Mutating a helical minibinder against ribosomal RNA large subunit methyltransferase E

The binder covered a largely helical surface near the N-terminus of ribosomal RNA large subunit methyltransferase E, where aromatic and aliphatic side chains lay among charged ones. It was a 72-residue minibinder with two helices joined by a loop. All structures and binding outcomes described here were computed, not measured.

Target sequence: MAYQPKDAFYRKAKREGYRSRAAYKLLELNRRFRVIKPGDRVVDLGAAPGGWLQVAAELAGPKGKVVGVDLQLITPFREPNLIVLQGDITTEECIEKIREALAAPANCVLSDVSPRLTGIRDADISRSIELARMALKAACSLLAPGGNFLVKIFMSEELGAFSAGIKERFRSVDRTRPEATRKGSSEIYLCARSYRGPQAGR

Starting binder sequence: QRFTRAELDAIEERLQRRGSRLWRRFKRLKARRARAGGEEADRLSEEIERVLIQIYLVLFAFEALQEAREAQ

This is the structural model for those sequences.
Amino acid sequence: MAYQPKDAFYRKAKREGYRSRAAYKLLELNRRFRVIKPGDRVVDLGAAPGGWLQVAAELAGPKGKVVGVDLQLITPFREPNLIVLQGDITTEECIEKIREALAAPANCVLSDVSPRLTGIRDADISRSIELARMALKAACSLLAPGGNFLVKIFMSEELGAFSAGIKERFRSVDRTRPEATRKGSSEIYLCARSYRGPQAGR
Amino acid sequence: QRFTRAELDAIEERLQRRGSRLWRRFKRLKARRARAGGEEADRLSEEIERVLIQIYLVLFAFEALQEAREAQ
Repeated sequence: MAYQPKDAFYRKAKREGYRSRAAYKLLELNRRFRVIKPGDRVVDLGAAPGGWLQVAAELAGPKGKVVGVDLQLITPFREPNLIVLQGDITTEECIEKIREALAAPANCVLSDVSPRLTGIRDADISRSIELARMALKAACSLLAPGGNFLVKIFMSEELGAFSAGIKERFRSVDRTRPEATRKGSSEIYLCARSYRGPQAGR
Repeated sequence: QRFTRAELDAIEERLQRRGSRLWRRFKRLKARRARAGGEEADRLSEEIERVLIQIYLVLFAFEALQEAREAQ
């Protein structure tokens, strides 16, 4: 017997892409830190399967633009201001495709990428830091001065060094962490605001 | 506490009604924003954000409801 809800709110919302816990996390982070504003050009690095993209497009609004990029294919969205690309963000070719799609420097770069967990704490932490460093490098290649960078990373002893690197490039960095931090590595978000611009004047 | 099938059906019906009202408001606000400019468009964007948060909370409640049905 079919037990699916009638074709109503739930089914319609899912068809239009409104379904992900990851997407809600971006709404909560933006309410607190305001990394995306109406009119912004936003890039989502490692965007598959696309949970943040729909929300980013709504936050940026119709005058804004959102570009999502991932090694994996993302099903295109109907929104005309939401573009998806397949590519490797460590390559200049991919960065140039993103620039072309945006047609201007980004106001905000997002990265909600987690490593594929092995269960081996040190390996998972190391991969998380590597992904965050790749995202930071891409962000610095894409952001306009004054732009924002939001990145997920696992809590570790290397967080201080990574945050210091962010402070060299952005005027401020804020972080969130769980109230109870006695576990080993746990995910946190760093919100870096007001990009200083290319290295010409630290 | 476990719920009967009838109770779960009633909860689902309430979620559908709440979700439908939120969804209609969401669509109306987006249409108004498309016609608005300046400060009105910015104000509407803030309201849209608040409504979208509520939409996701209803979607999470649906997910919890489906998990409860499967646990029965």

The starting design served as the first lead, and each variant was built on the current lead and compared with it.

Ile53Met with Glu63Asp, both in the second helix, was predicted to make a better binder than the starting design. Methionine kept isoleucine's contacts with target Tyr24 and Leu27 and reached on to Glu28 and Arg31, as its longer, flexible chain allows. Glu63 had only grazed the target, whereas Asp63 formed a hydrogen bond to target Tyr10 and a salt bridge to Lys14. Either mutation could have supplied the gain, and both were carried forward.

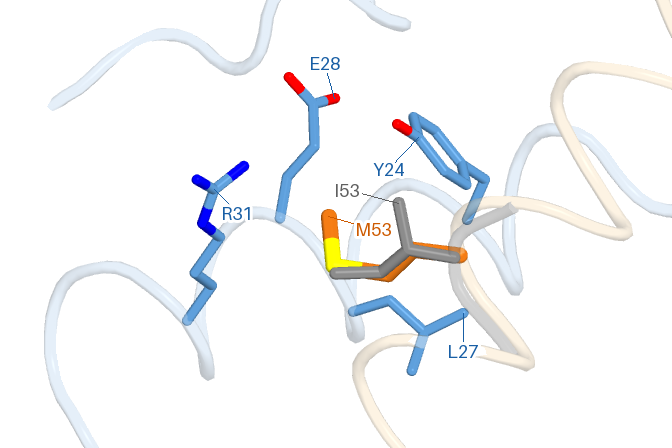
Ile53Met beside target Tyr24, Leu27, Glu28 and Arg31, with the old side chain gray, the new one orange and target residues blue. Here and below, any dashes link polar atoms that lie close in one sampled model; the text follows the consensus of the predictions, so the two can differ.

The Lys30Arg, Asp42Phe form was predicted to grip the target more tightly. In the first helix, Arg30 preserved lysine's salt bridge to target Glu58. In the second, Phe42 lay against target Pro38 as aspartate had, though an aromatic ring is a more natural partner for proline. Binder Ile48 gained contact with target Glu58, while binder Tyr56 lost target Arg19. The credit could not be divided, and the pair entered the current lead.

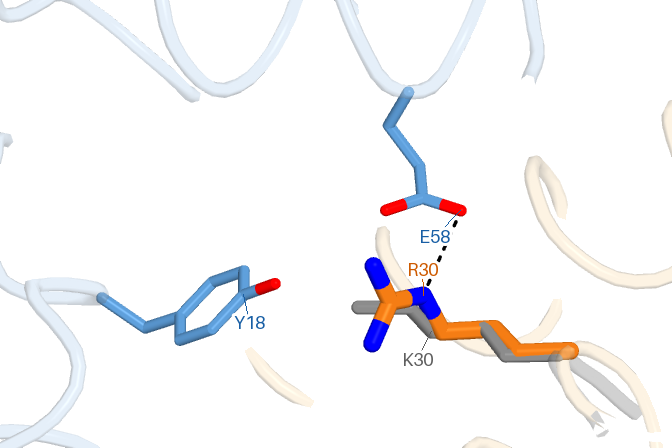
Lys30Arg with target Tyr18 and Glu58.

Ser20Gly, in the first helix, did not appreciably alter predicted binding. Serine and glycine both merely brushed target Phe9, so there was probably little to lose. The current lead was retained.

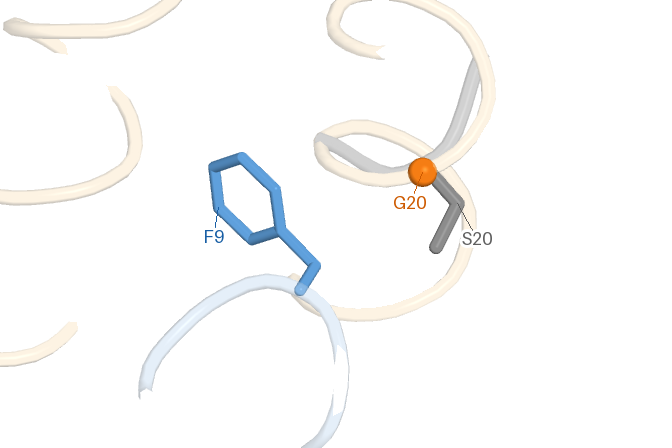
Ser20Gly near target Phe9.

Arg33Phe, late in the first helix, gave what was likely a better binder in the model. Arginine had formed a salt bridge and a backbone hydrogen bond with target Glu58 and touched Pro62. Phenylalanine instead settled against target Pro38, Leu59, Ala60 and Gly61. Binder Arg30 gained a hydrogen bond to target Tyr18, Ala36 a backbone hydrogen bond to target Lys63, and Ala41 contact with target Pro38, although some packing around target Glu58 was lost. Covering this nonpolar patch was apparently worth more than an exposed ion pair. This variant became the current lead.

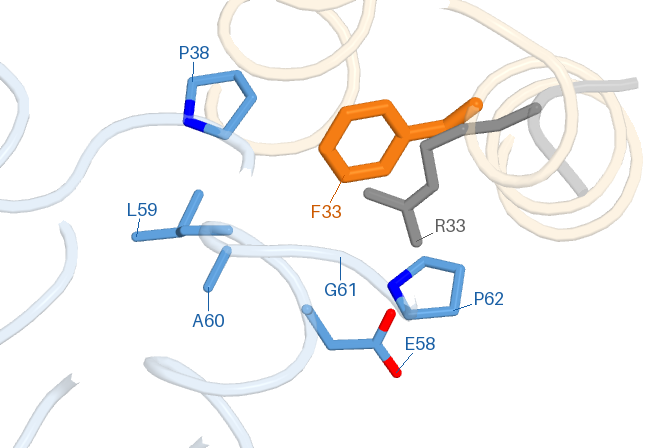
Arg33Phe with target Pro38 and the stretch from Glu58 to Pro62.

The Glu49Lys, Phe60Asn form was expected to grip the target far less tightly. In the second helix, Glu49 had hydrogen-bonded to target Asn30 and the backbone of Arg31 and formed a salt bridge with Arg34. Lysine lost these bonds and brought a positive charge close to that arginine. Further along, Phe60 had covered target Arg21 and Tyr24, whereas asparagine made no lasting contact. Repulsion and lost packing were both plausible causes, and the pair was discarded.

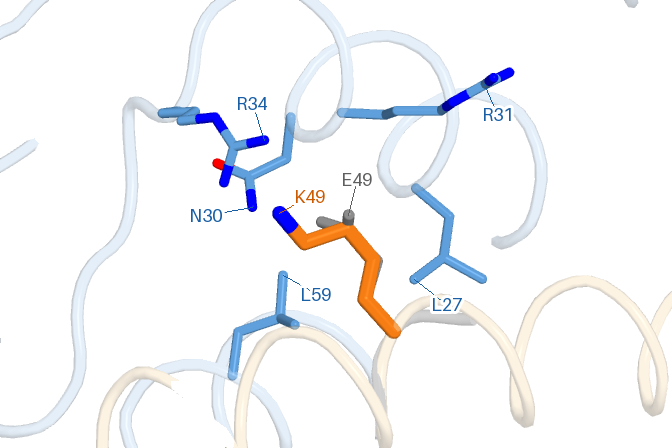
Glu49Lys among target Leu27, Asn30, Arg31, Arg34 and Leu59.

Ser20Arg with Tyr56Gln sharply reduced predicted binding, and the variant could not be placed on the target with confidence. Ser20 had been peripheral, but Tyr56, in the second helix, had nestled among target Tyr18, Arg19, Ala23, Tyr24 and Leu27. Losing that central ring was the more obvious explanation, although a bulky arginine at position 20 might also have interfered. Neither mutation was kept.

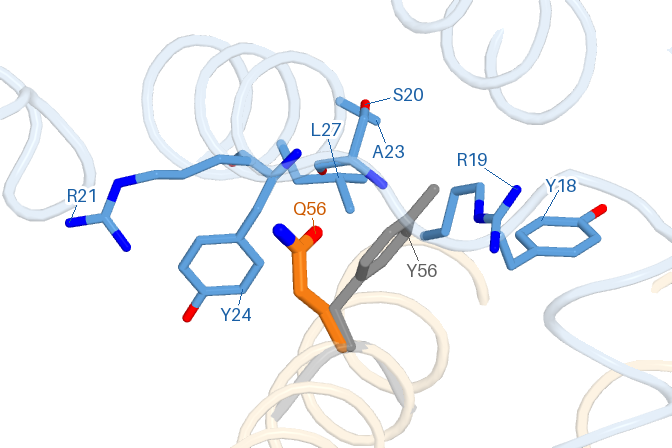
Tyr56Gln laid onto the earlier design's pose, with target Tyr18, Arg19, Ser20, Arg21, Ala23, Tyr24 and Leu27.

Phe33Arg with Met53Leu was predicted to make a far poorer binder than the current lead. Arginine returned to target Glu58 and Pro62, giving up the nonpolar patch, and the neighboring contacts that had arrived with phenylalanine disappeared. Leu53 still touched target Tyr24, Leu27 and Arg31 but no longer reached Glu28. The result agreed with the earlier preference for Phe33, though leucine may have added to the loss. The current lead stood.

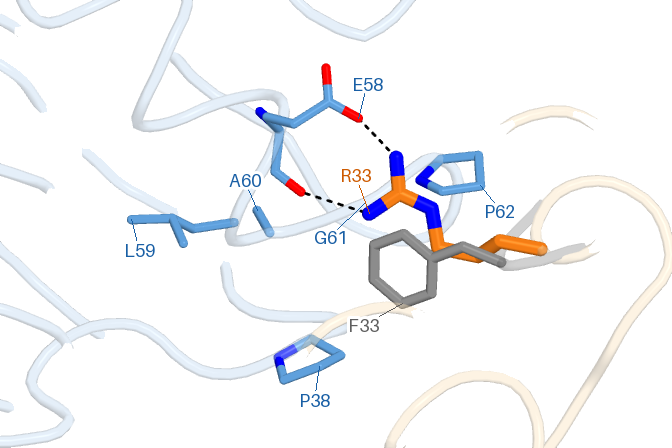
Phe33Arg with target Pro38 and the stretch from Glu58 to Pro62.

The Lys27Gly, Ile48Asn form was modelled as gripping the target less tightly. Glycine removed the first helix's salt bridge to target Glu16, while position 48, in the second helix, remained at the fringe of target Glu58. Binder Phe33 and Ser45 also lost their interactions with target Leu59, and Ala41 lost target Pro38. Both new residues favor helices less than those they replaced, so a loosened scaffold may have compounded the missing ion pair. The variant was dropped.

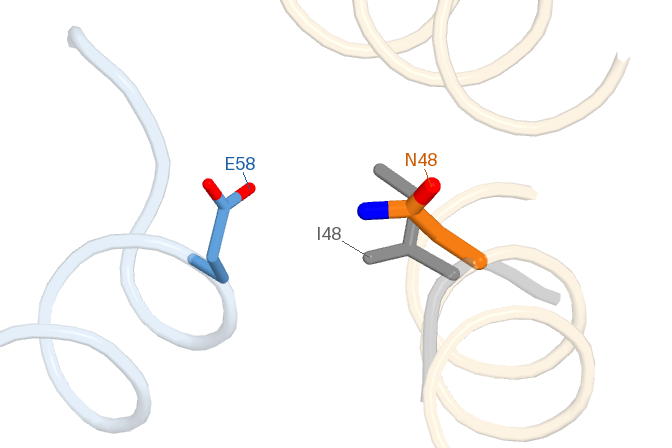
Ile48Asn near target Glu58.

Glu46Asp, in the second helix, left predicted binding about the same. Glutamate had rested against target Arg34, and aspartate formed salt bridges with both Arg31 and Arg34. Binder Glu49 also paired with target Arg31, but binder Arg50 moved close to that same positive charge, perhaps offsetting the benefit. The mutation was not adopted.

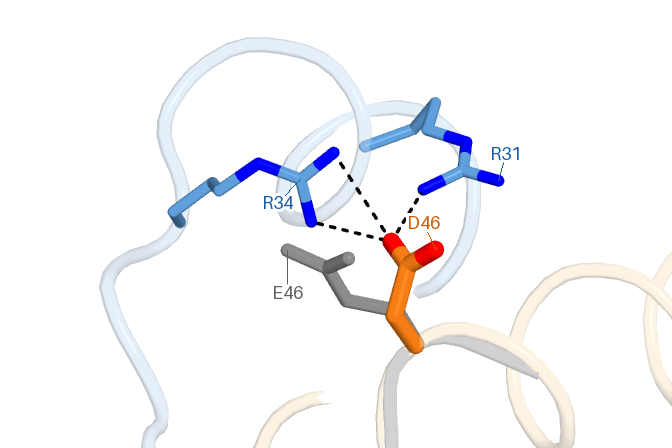
Glu46Asp with target Arg31 and Arg34.

Ala36Val, in the loop, was likely on par with the current lead in the prediction. The hydrogen bond to target Lys63 came from the binder's backbone and survived the change of side chain. Binder Arg30 lost its hydrogen bond to target Tyr18 at no evident cost. Alanine was retained.

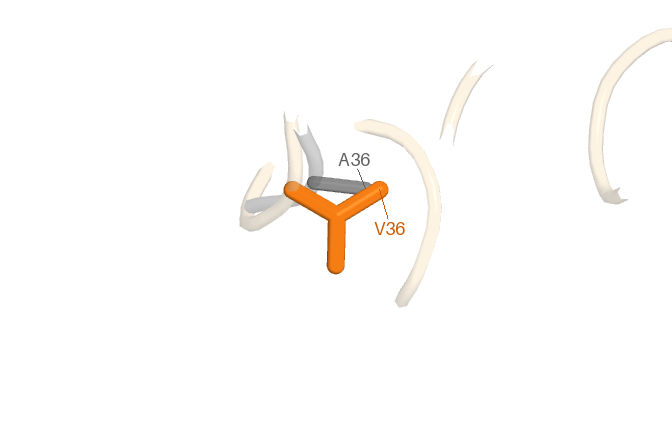
Ala36Val, with no target residue close enough to be drawn.

The Ser45Arg, Glu49Leu form was predicted to hold the target far more weakly. In the second helix, Arg45 kept serine's contact with target Pro38 and its hydrogen bond to the backbone of target Leu59, but placed a positive charge near Arg34. Leu49 touched only target Leu59, abandoning glutamate's polar network. Binder Phe33 also lost part of its patch. Charge, crowding and missing hydrogen bonds could each have contributed, and the pair was rejected.

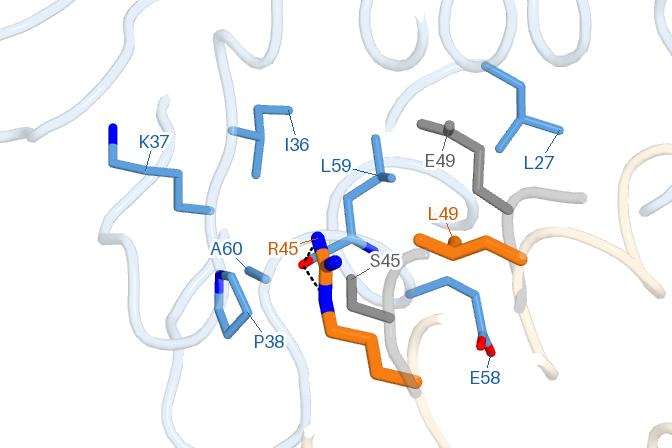
Glu49Leu and Ser45Arg with target Leu27, Ile36, Lys37, Pro38, Glu58, Leu59 and Ala60.

Glu49Gln with Asp63Glu made little difference to computed binding. Glutamine lost the salt bridge to target Arg34 and the bond to the Arg31 backbone, yet kept the hydrogen bond to Asn30 and the surrounding packing. Glu63 traded aspartate's hydrogen bond to target Tyr10 for a salt bridge with Arg21. Since the lysine and leucine variants had both lost target Asn30, that contact may have mattered more than the charge at position 49, though each variant carried a second mutation. The current lead was unchanged.

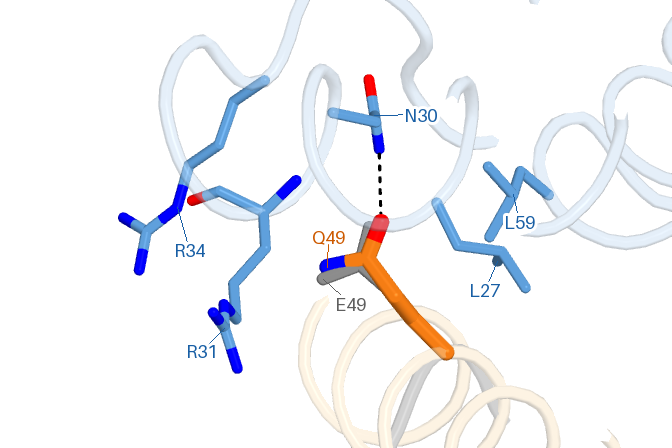
Glu49Gln among target Leu27, Asn30, Arg31, Arg34 and Leu59.

Leu59Pro with Phe62His, both in the second helix, was predicted to make a far poorer binder, and no reliable bound arrangement emerged. Binder Leu59 had fitted against target Phe9, Tyr10, Ala13 and Tyr18, and Phe62 against Phe9 and Tyr10. Proline disrupts helical hydrogen bonding and histidine is more polar than phenylalanine, so either could have spoiled this hydrophobic cluster. Both were discarded.

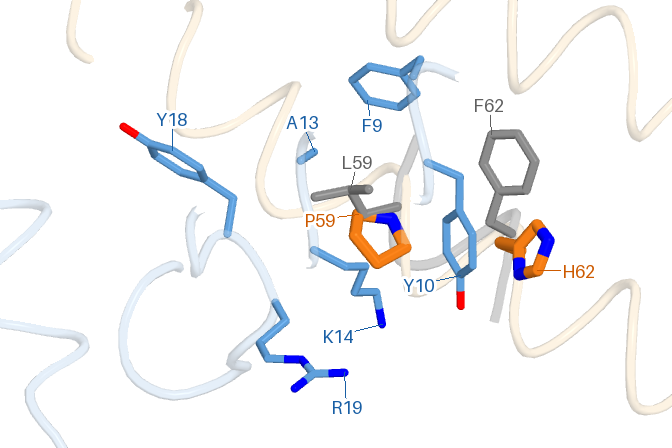
Leu59Pro and Phe62His laid onto the earlier design's pose, with target Phe9, Tyr10, Ala13, Lys14, Tyr18 and Arg19.

The Ala41Met, Leu59Ile form was expected to grip the target about as tightly as the current lead. At the start of the second helix, methionine touched target Pro38 just as alanine had. Ile59 lost target Tyr10 but kept Phe9, Ala13 and Tyr18, suggesting that this site accepted another aliphatic side chain provided the helix was preserved. Neither mutation was carried forward.

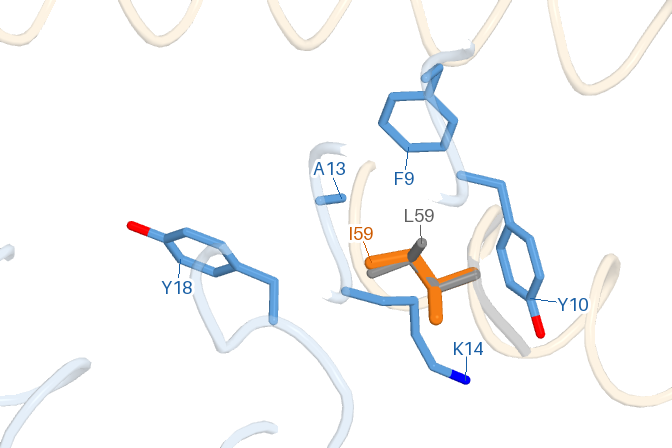
Leu59Ile with target Phe9, Tyr10, Ala13, Lys14 and Tyr18.

Gln16Asn with Gly19Ala, both in the first helix, left predicted binding essentially unaltered. Glutamine had touched target Ala8 and hydrogen-bonded to the backbone of Phe9, whereas asparagine lay against Tyr3. Position 19 went from skimming target Phe9 to skimming Pro5, and binder Trp23 lost target Ala13 and Glu16. This edge of the interface seemed able to rearrange at little cost, and the current lead was kept.

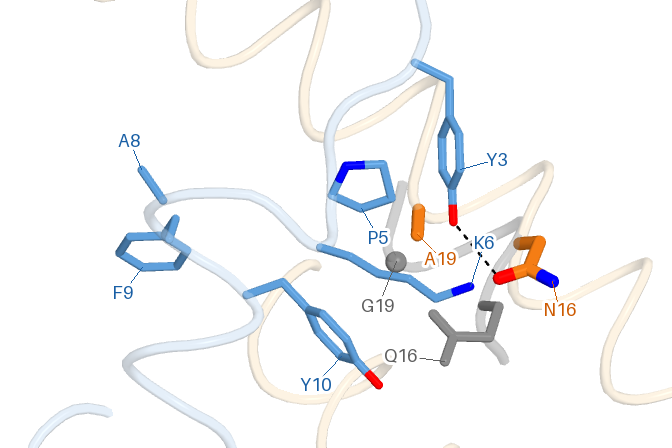
Gln16Asn and Gly19Ala with target Tyr3, Pro5, Lys6, Ala8, Phe9 and Tyr10.

The best design overall carried Lys30Arg, Arg33Phe, Asp42Phe, Ile53Met and Glu63Asp. It was predicted to bind far better than the starting design, with a confidently modelled interface.

Final binder sequence: QRFTRAELDAIEERLQRRGSRLWRRFKRLRARFARAGGEEAFRLSEEIERVLMQIYLVLFAFDALQEAREAQ

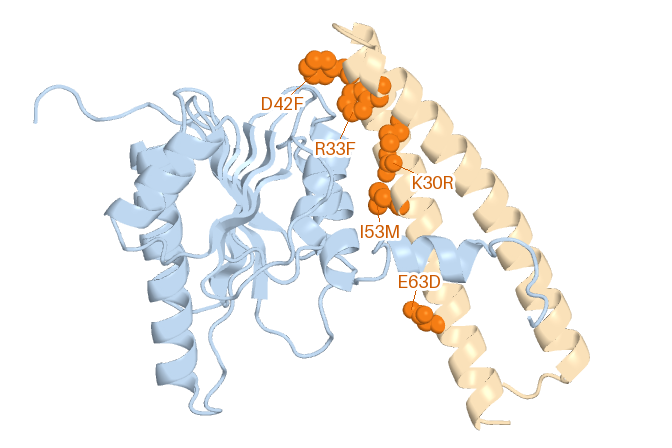
The final complex, with the target pale blue, the binder pale orange and side chains that differ from the start shown as orange spheres.

Taken together, the predictions favored a broad hydrophobic face with polar residues at its margins. Binder Trp23, Tyr56, Leu59, Phe60 and Phe62 covered the target surface around Phe9, Tyr10, Tyr18 and Tyr24, with aromatic rings and a leucine or isoleucine at position 59. Methionine at 53 extended this face toward target Arg31. The clearest single preference was for phenylalanine over arginine at 33, against target Pro38 and Leu59 to Gly61, with Phe42 nearby. Among polar positions, the favored designs had basic residues at 27 and 30 facing target Glu16 and Glu58, glutamate or glutamine at 49 bonding to target Asn30, and an acid at 63. The changes to avoid, inferred from paired mutations, were added positive charge near target Arg34, polar replacements for the aromatic residues, and proline or glycine at helical positions that hold the target.